Scientist: The target is the ribosomal protein S18 acetylase RimI-like enzyme from Roseateles.

Target sequence: MQLRPVTAADQAWLRALYASTREQELGLSGWDAAGREAFVEMQFRAQHLAYQARHPAALQHIIECNGQAAGRLWTDDGALSIRLLDISLLPGWQRLGLGTRCLRALLERAGRQRKALRLHVASVNPARRLYERLGLVVTGEQGPYLEMAWQPLPCPDSDPLEICDEQA

Starting binder: MKSVKERLEEKLDELEEAPEEEREEIAEEIVEVLKDIETPEELREAIQLFNDVMDEYEPSFDLAELFIYIFDRYIEAKR

Folding the sequences together gives this model.
């Protein structure tokens, strides 16, 4: 598994990835193919506008496995924490442990950098159990969403009175 | 009698001008207008109106997130 930065050339692929995440919902909608395509394009664009406005420094990476694009990781790498905005995999790459491996790599990087890892997840989302197994805990609630965080271990040589930043 | 398109145009104008604290209520009203869509042509016209707003609007957390919310609620209602 490798991560490579998203480029402008990936936009059609990312739209197809987004469409795959909405496939069940749209299959139940009763709309024709053109309507579903128009919906996907509009919502894909809205998602990017919203994330860019809230997290202008966030970066997208393609998750590659065996030279094939399998998914997308979207993170905002701040001074005190890394925020996971989205992790998505194509259906053919799901349930193969790839998402877990990607998340573990992200946690290892956060640990080396002495940063928390933070995310929002719908309270009913099955991924919550995966996040809990990886050591994230619920830190708050906002309507139907949970804030979850993972904290790095304290510095081994730190005096309890030394400032590690407040979030670490 | 106003079409879905005309009602949606009016609500999107209202949403863009509303103070932040009123936007959630207007968004729910937009969801109700979308539920009256009956034809594929009406759906595509509605989607085009949202695209037009995004074309002429600087990226904004409030509006783009509201557009995600509105259509998530609409798709939920279609189940």
């Amino acid at each position: 598994m490798q991560l490579r930065p998203v480029t402008a050339a990936d936009q059609a692929w990312l739209r197809a990835l987004y469409a795959s995440t909405r496939e069940q919902e749209l299959g139940l909608s009763g709309w024709d193919a053109a309507g579903r395509e128009a919906f996907v394009e509009m919502q894909f664009r809205a998602q990017h506008l919203a994330y860019q406005a809230r997290h202008p420094a966030a970066l997208q990476h393609i998750i590659e496995c065996n030279g094939q694009a399998a998914g997308r990781l979207w993170t905002d790498d701040g001074a005190l924490s890394i925020r996971l905005l989205d992790i998505s995999l194509l259906p053919g790459w799901q349930r193969l442990g790839l998402g877990t491996r990607c998340l573990r790599a992200l946690l290892e990087r956060a640990g080396r950098q002495r940063k928390a890892l933070r995310l929002h997840v719908a309270s009913v989302n099955p991924a919550r159990r995966l996040y809990e197994r990886l050591g994230l805990v619920v830190t708050g609630e906002q309507g139907p969403y949970l804030e979850m965080a993972w904290q790095p271990l304290p510095c081994p040589d730190s005096d309890p009175l030394e400032i590690c930043d407040e979030q670490a | 009698m106003k079409s879905v398109k005309e009602r949606l145009e009016e609500k999107l104008d209202e949403l863009e001008e509303a103070p932040e604290e009123e936007r959630e209520e207007i968004a729910e009203e937009i969801v109700e207008v979308l539920k009256d869509i009956e034809t594929p042509e009406e759906l595509r016209e509605a989607i085009q109106l949202f695209n037009d707003v995004m074309d002429e609007y600087e990226p904004s957390f409030d509006l783009a997130e509201l557009f995600i919310y509105i259509f998530d609620r609409y798709i939920e209602a279609k189940r």

Colleague: All structures and effects on binding here are computed, so they are presumably reasonable guesses, not measurements.

Scientist: What does p.Phe67Tyr do? Binder Phe67 makes a backbone hydrogen bond with target Gln43.

Colleague: It is predicted to impair binding severely, and no reliable pose emerges. A backbone bond doesn't explain this; perhaps the added hydroxyl is poorly accommodated.

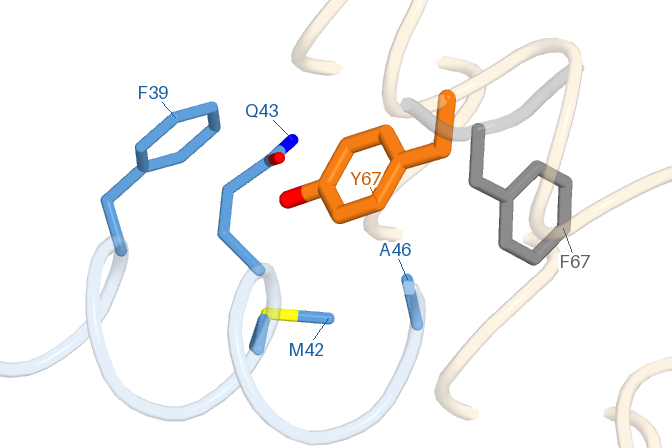
The site of p.Phe67Tyr with target Phe39, Met42 and Gln43, showing the old side chain in gray, the new in orange and target residues in blue. Dashes in these pictures mark polar contacts in a single prediction; the text counts only contacts that most of the models share.

Scientist: And p.Ile75Leu, where isoleucine touches target Glu25 and Phe39?

Colleague: The modelled interface improves, making this the parent sequence. Leucine keeps both contacts and adds target Trp31, probably because branching farther from the backbone helps it reach the ring.

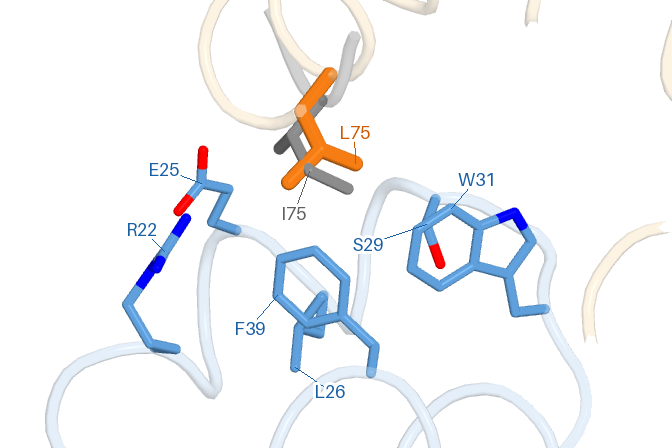
The site of p.Ile75Leu with target Glu25, Trp31 and Phe39.

Scientist: Take p.Pro59Ile + p.Phe67Tyr + p.Phe71Leu + p.Leu75Glu. Pro59 grazes target Leu49, Phe71 rests on target Phe39 and Met42, and Phe67 and Leu75 sit as described.

Colleague: That mutant is far inferior by the score, with no dependable placement. Tyr67 alone could account for that, though Glu75 might also be repelled by target Glu25.

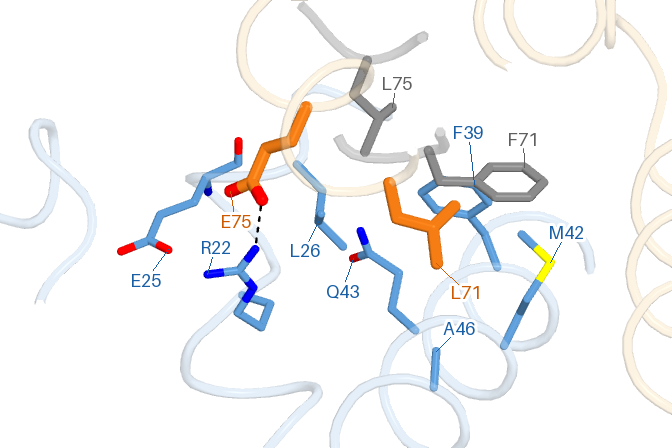
The sites of p.Leu75Glu + p.Phe71Leu with target Glu25, Phe39 and Met42.

Scientist: How about p.Arg44Lys + p.Phe50Arg + p.Ala64Val + p.Phe71Leu? On the target, Arg44 pairs with Asp32, Phe50 and Phe71 touch Met42, and Ala64 meets Ala46, Leu49 and Ala50.

Colleague: It underperforms badly in silico, and the pose is uncertain. Putting charged Arg50 against a hydrophobic methionine may hurt, but no mutation is isolated.

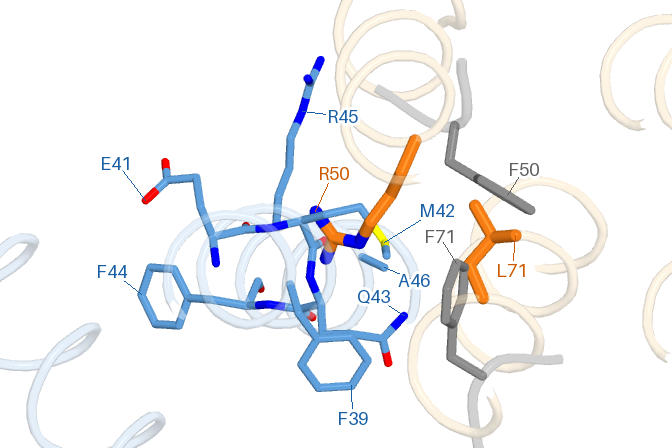
The sites of p.Phe50Arg + p.Phe71Leu, laid onto the parent's pose, with target Phe39, Met42 and Arg45.

Scientist: What about p.Arg44Ile + p.Glu65Leu + p.Lys78Met? Arg44 and Glu65 form salt bridges with target Asp32 and Arg54, while Lys78 hydrogen-bonds to target Ser29's backbone.

Colleague: The modelled interaction gets weaker. Ile44 only brushes the target, Leu65 touches its Ala50, and Met78 stays against Ser29. All three polar links disappear, apparently without enough new packing to compensate.

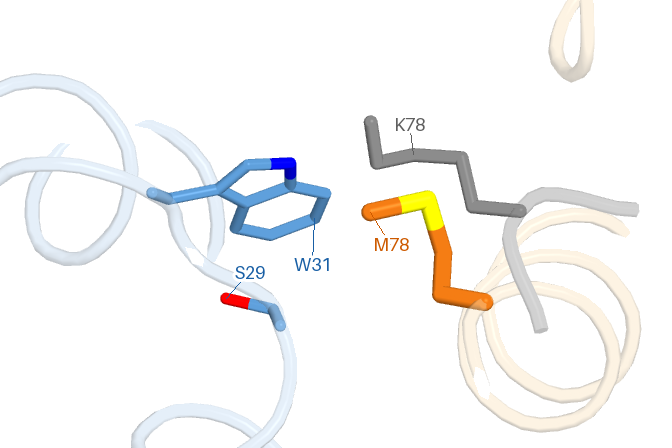
The site of p.Lys78Met with target Ser29 and Trp31.

Scientist: Consider p.Leu43Asn + p.Phe50Leu + p.Asp55Gln + p.Asp72Asn. Leu43 lies against target Trp31 and Gly35, Phe50 against Met42, and the aspartates pair with target Arg45 and Arg22, respectively.

Colleague: The modelled interface deteriorates sharply, leaving no trustworthy pose. Neutralizing two arginine partners while making a hydrophobic contact polar plausibly costs too much.

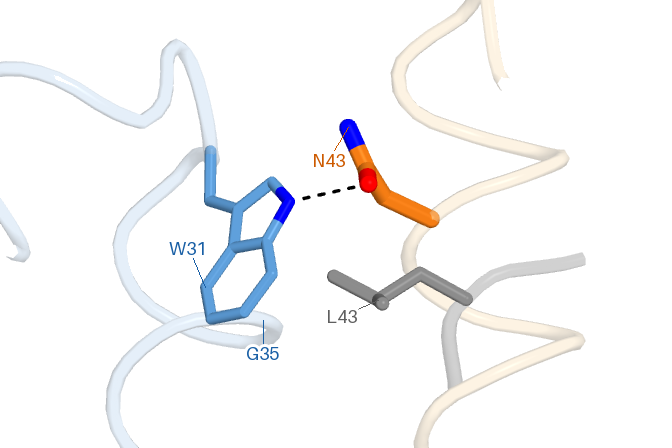
The site of p.Leu43Asn with target Trp31 and Gly35.

Scientist: And p.Leu75Val? Leucine spans target Glu25, Trp31 and Phe39.

Colleague: This is inferior by the score. Valine keeps only Phe39, and binder Lys78 loses target Ser29. The shorter side chain seems unable to span the patch.

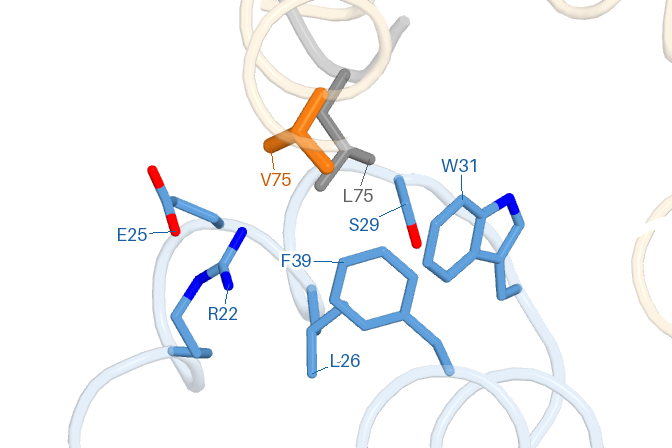
The site of p.Leu75Val with target Glu25, Trp31 and Phe39.

Scientist: What happens with p.Ala64Ser + p.Phe71Lys + p.Tyr74Phe + p.Lys78Met? On the target, Ala64 contacts Ala46, Leu49 and Ala50; Phe71, Phe39 and Met42; Tyr74, Trp31; and Lys78, Ser29.

Colleague: The modelled interaction gets much weaker. Phe74 gains target Phe39, but Ser64 loses Ala46, and binder Arg44 and Asp72 lose their salt bridges. Lys71 sits near target Arg22, so charge repulsion may contribute.

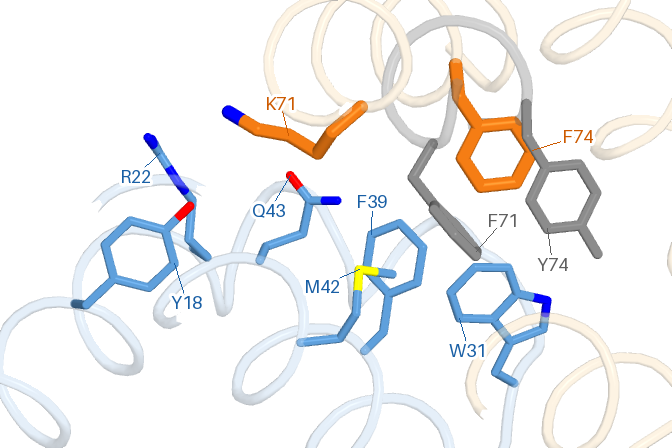
The sites of p.Phe71Lys + p.Tyr74Phe with target Arg22, Trp31 and Phe39.

Scientist: What of p.Pro59Glu? This loop proline only skims target Leu49.

Colleague: It underperforms in silico. Glutamate makes no lasting target contact. So small a contact change explains little; proline may help shape the loop.

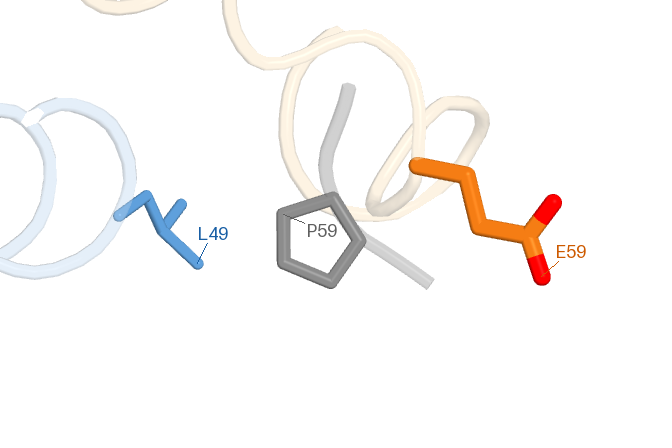
The site of p.Pro59Glu with target Leu49.

Scientist: Take p.Leu43Tyr + p.Met54Ile + p.Phe61Tyr + p.Asp72Gln. On the target, Leu43 touches Trp31 and Gly35, Met54 covers Met42, Arg45, Ala46 and Leu49, Phe61 meets Ala53, and Asp72 pairs with Arg22.

Colleague: It is predicted to impair binding greatly. Tyr61 keeps its contact, but Tyr43 loses Gly35, Ile54 retains only Arg45, and Gln72 trades its salt bridge for a hydrogen bond to target Tyr145. Losing methionine's flexible reach is one plausible cause.

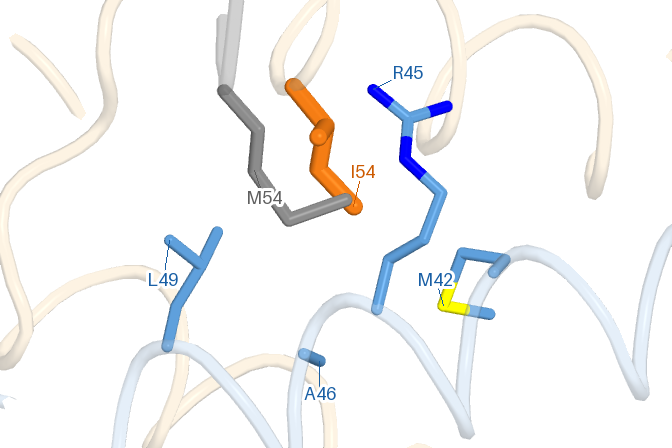
The site of p.Met54Ile with target Met42, Arg45, Ala46 and Leu49.

Scientist: How about p.Tyr57Arg + p.Ala64Leu + p.Glu65Met + p.Lys78Met? Tyr57 has no stable contact. Ala64 meets target Ala46, Leu49 and Ala50, Glu65 pairs with target Arg54, and Lys78 bonds to target Ser29.

Colleague: It outperforms the parent sequence in silico and replaces it. Arg57 stays unengaged, and Leu64 touches Leu49 and Ala50. Met65 reaches target Tyr51 and Tyr145, with a backbone hydrogen bond to the latter, while Met78 adds target Trp31. Binder Glu24 also meets target Pro144. Broader packing probably outweighs the lost polar links, though the credit can't be divided.

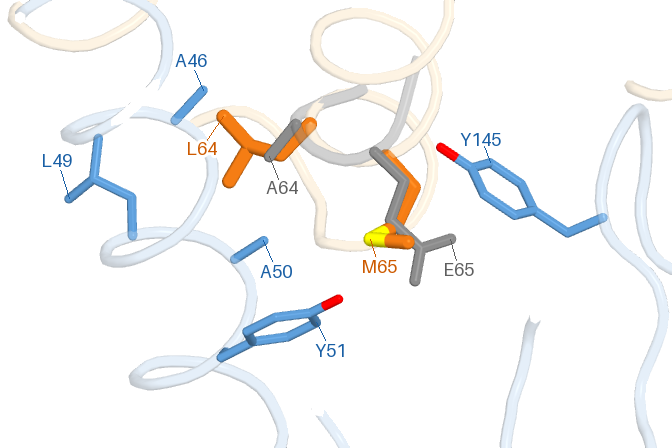
The sites of p.Ala64Leu + p.Glu65Met, with the old binder laid onto the new pose, beside target Leu49, Ala50, Tyr51 and Tyr145.

Scientist: And p.Leu75Val in this background? Leu75 now touches target Arg22, Glu25, Trp31 and Phe39.

Colleague: The modelled interface deteriorates greatly. Valine keeps only Glu25, binder Tyr74 loses Phe39, and Met78 loses both its contacts. Leucine seems to support its neighbors' packing too.

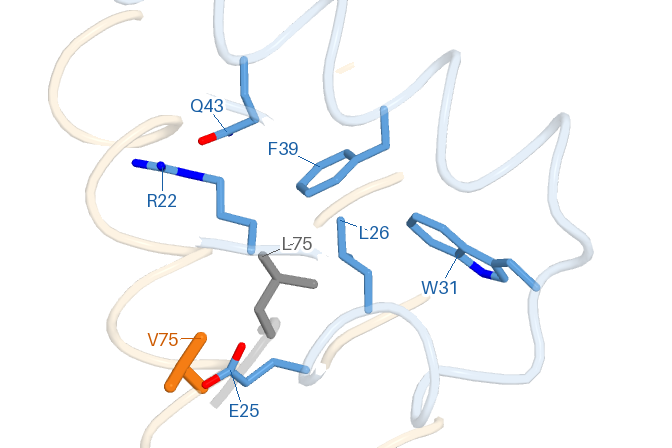
The site of p.Leu75Val with target Arg22, Glu25, Trp31 and Phe39.

Scientist: What about p.Glu20Lys + p.Leu43Val + p.Phe61Leu + p.Arg79Pro? On the target, Glu20 grazes Gln142 and Gly143, Leu43 touches Trp31 and Gly35, Phe61 covers Ala50, Tyr51 and Arg54, and Arg79 pairs with Glu25.

Colleague: By the score, it is far inferior. Lys20 disengages, Val43 loses Gly35, and Pro79 cannot form the salt bridge. Leu61 and binder Met65 both lose Tyr51, suggesting that the phenyl ring helps organize that patch.

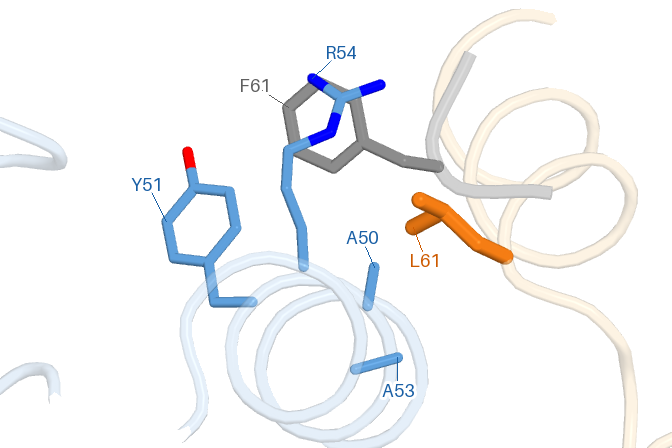
The site of p.Phe61Leu with target Ala50, Tyr51 and Arg54.

Scientist: Consider p.Leu43Met + p.Leu64Met + p.Ile68Phe + p.Met78Asn. On the target, Leu43 meets Trp31 and Gly35; Leu64, Leu49 and Ala50; Ile68, Ala46 and Gln47; and Met78, Ser29 and Trp31.

Colleague: The modelled interaction gets far weaker. Phe68 adds target Gln43 and Met64 swaps Leu49 for Ala46, but Met43 loses Gly35 and Asn78 merely brushes target Leu28. Reduced packing around Trp31 may matter, as may crowding by Phe68.

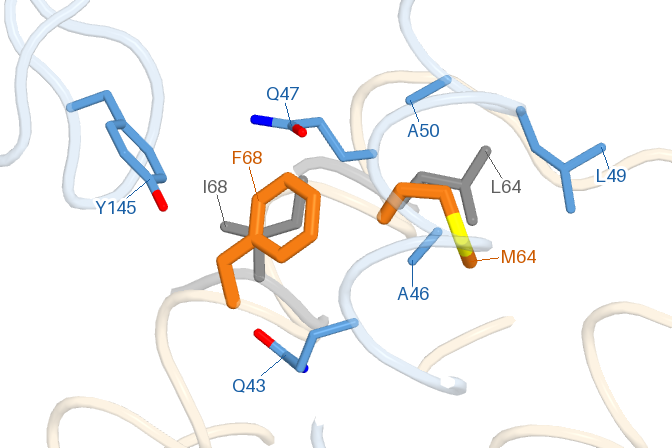
The sites of p.Ile68Phe + p.Leu64Met with target Gln43, Ala46, Gln47 and Ala50.

Scientist: And p.Leu43Tyr + p.Phe61Gln + p.Asp72Trp + p.Arg79Tyr? Leu43 and Phe61 pack as before, Asp72 binds target Arg22 and Gln43, and Arg79 pairs with target Glu25.

Colleague: It underperforms heavily in silico, without a credible pose. Two salt bridge partners give way to bulky rings while position 61 turns polar, and any of these could contribute.

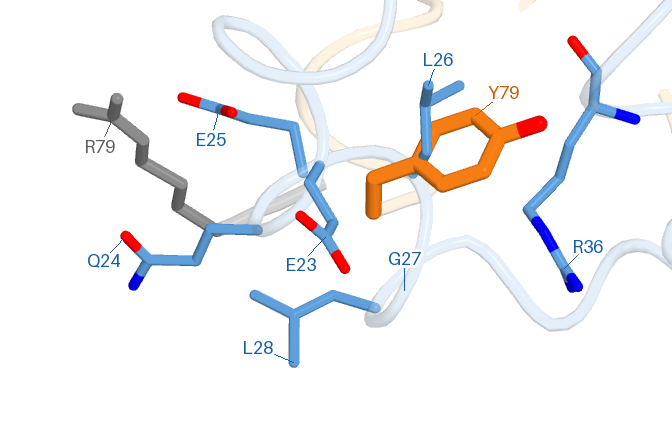
The site of p.Arg79Tyr, laid onto the parent's pose, with target Glu25 and Leu28.

Scientist: What does p.Pro40Asn + p.Phe71Ala + p.Tyr74Leu do? Pro40 has no persistent contact, Phe71 touches target Phe39, Met42 and Gln43, and Tyr74 touches target Trp31 and Phe39.

Colleague: It is predicted to improve binding and becomes the parent sequence. Asn40 hydrogen-bonds to target Asp32's backbone, Leu74 keeps both aromatic partners, and Ala71 gives up only Met42. Binder Met54 regains Met42, Leu64 gains target Ala46, and Ile68 makes a backbone hydrogen bond with Gln43. Smaller side chains may let the helix settle closer, although no mutation is tested alone.

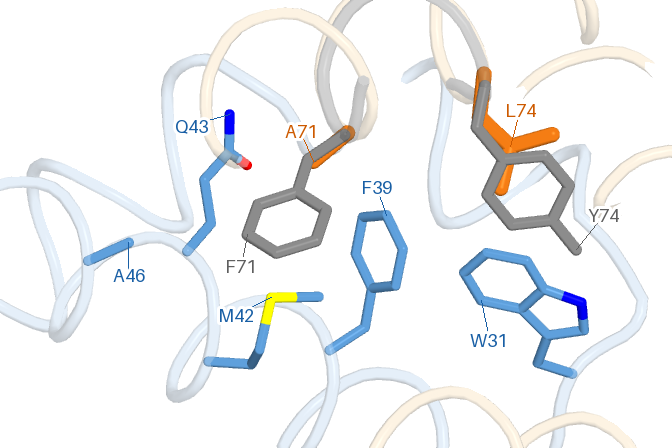
The sites of p.Phe71Ala + p.Tyr74Leu with target Trp31, Phe39, Met42 and Gln43.

Scientist: Which design is best overall?

Colleague: That one, which is far superior to the start by the score and has a confidently predicted interface. It carries p.Pro40Asn + p.Tyr57Arg + p.Ala64Leu + p.Glu65Met + p.Phe71Ala + p.Tyr74Leu + p.Ile75Leu + p.Lys78Met.

Final binder: MKSVKERLEEKLDELEEAPEEEREEIAEEIVEVLKDIETNEELREAIQLFNDVMDEREPSFDLLMLFIYIADRLLEAMR

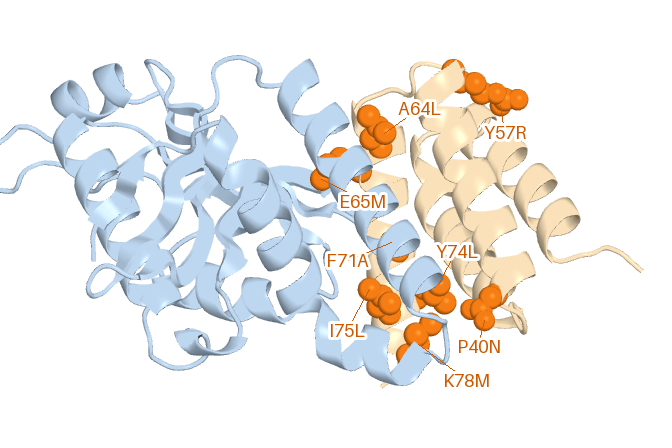
The final complex, with the target pale blue, the binder pale orange and side chains that differ from the start as orange spheres.

Scientist: So what does this target want from a binder?

Colleague: The predictions favor hydrophobic packing from the binder's third and fourth helices. Leu43, Leu74, Leu75 and Met78 surround target Trp31, with Leu75 the best-supported choice. Ile47, Phe50 and Met54 cover target Met42, while Leu64 and Ile68 meet target Ala46, and alanine suffices at 71. Aromatic Phe61 and flexible Met65 engage target Tyr51, with Met65 also reaching Tyr145.

They also favor complementary polar partners: binder Asn40 and Arg44 for target Asp32, Asp55 for target Arg45, Asp72 for target Arg22, and Arg79 for target Glu25. Single mutations argue against Tyr67, Val75 and Glu59. More tentatively, since the evidence comes from combined mutations, avoid replacing Leu43, putting charge at 50, 71 or 75, or dropping salt bridges without gaining substantial packing.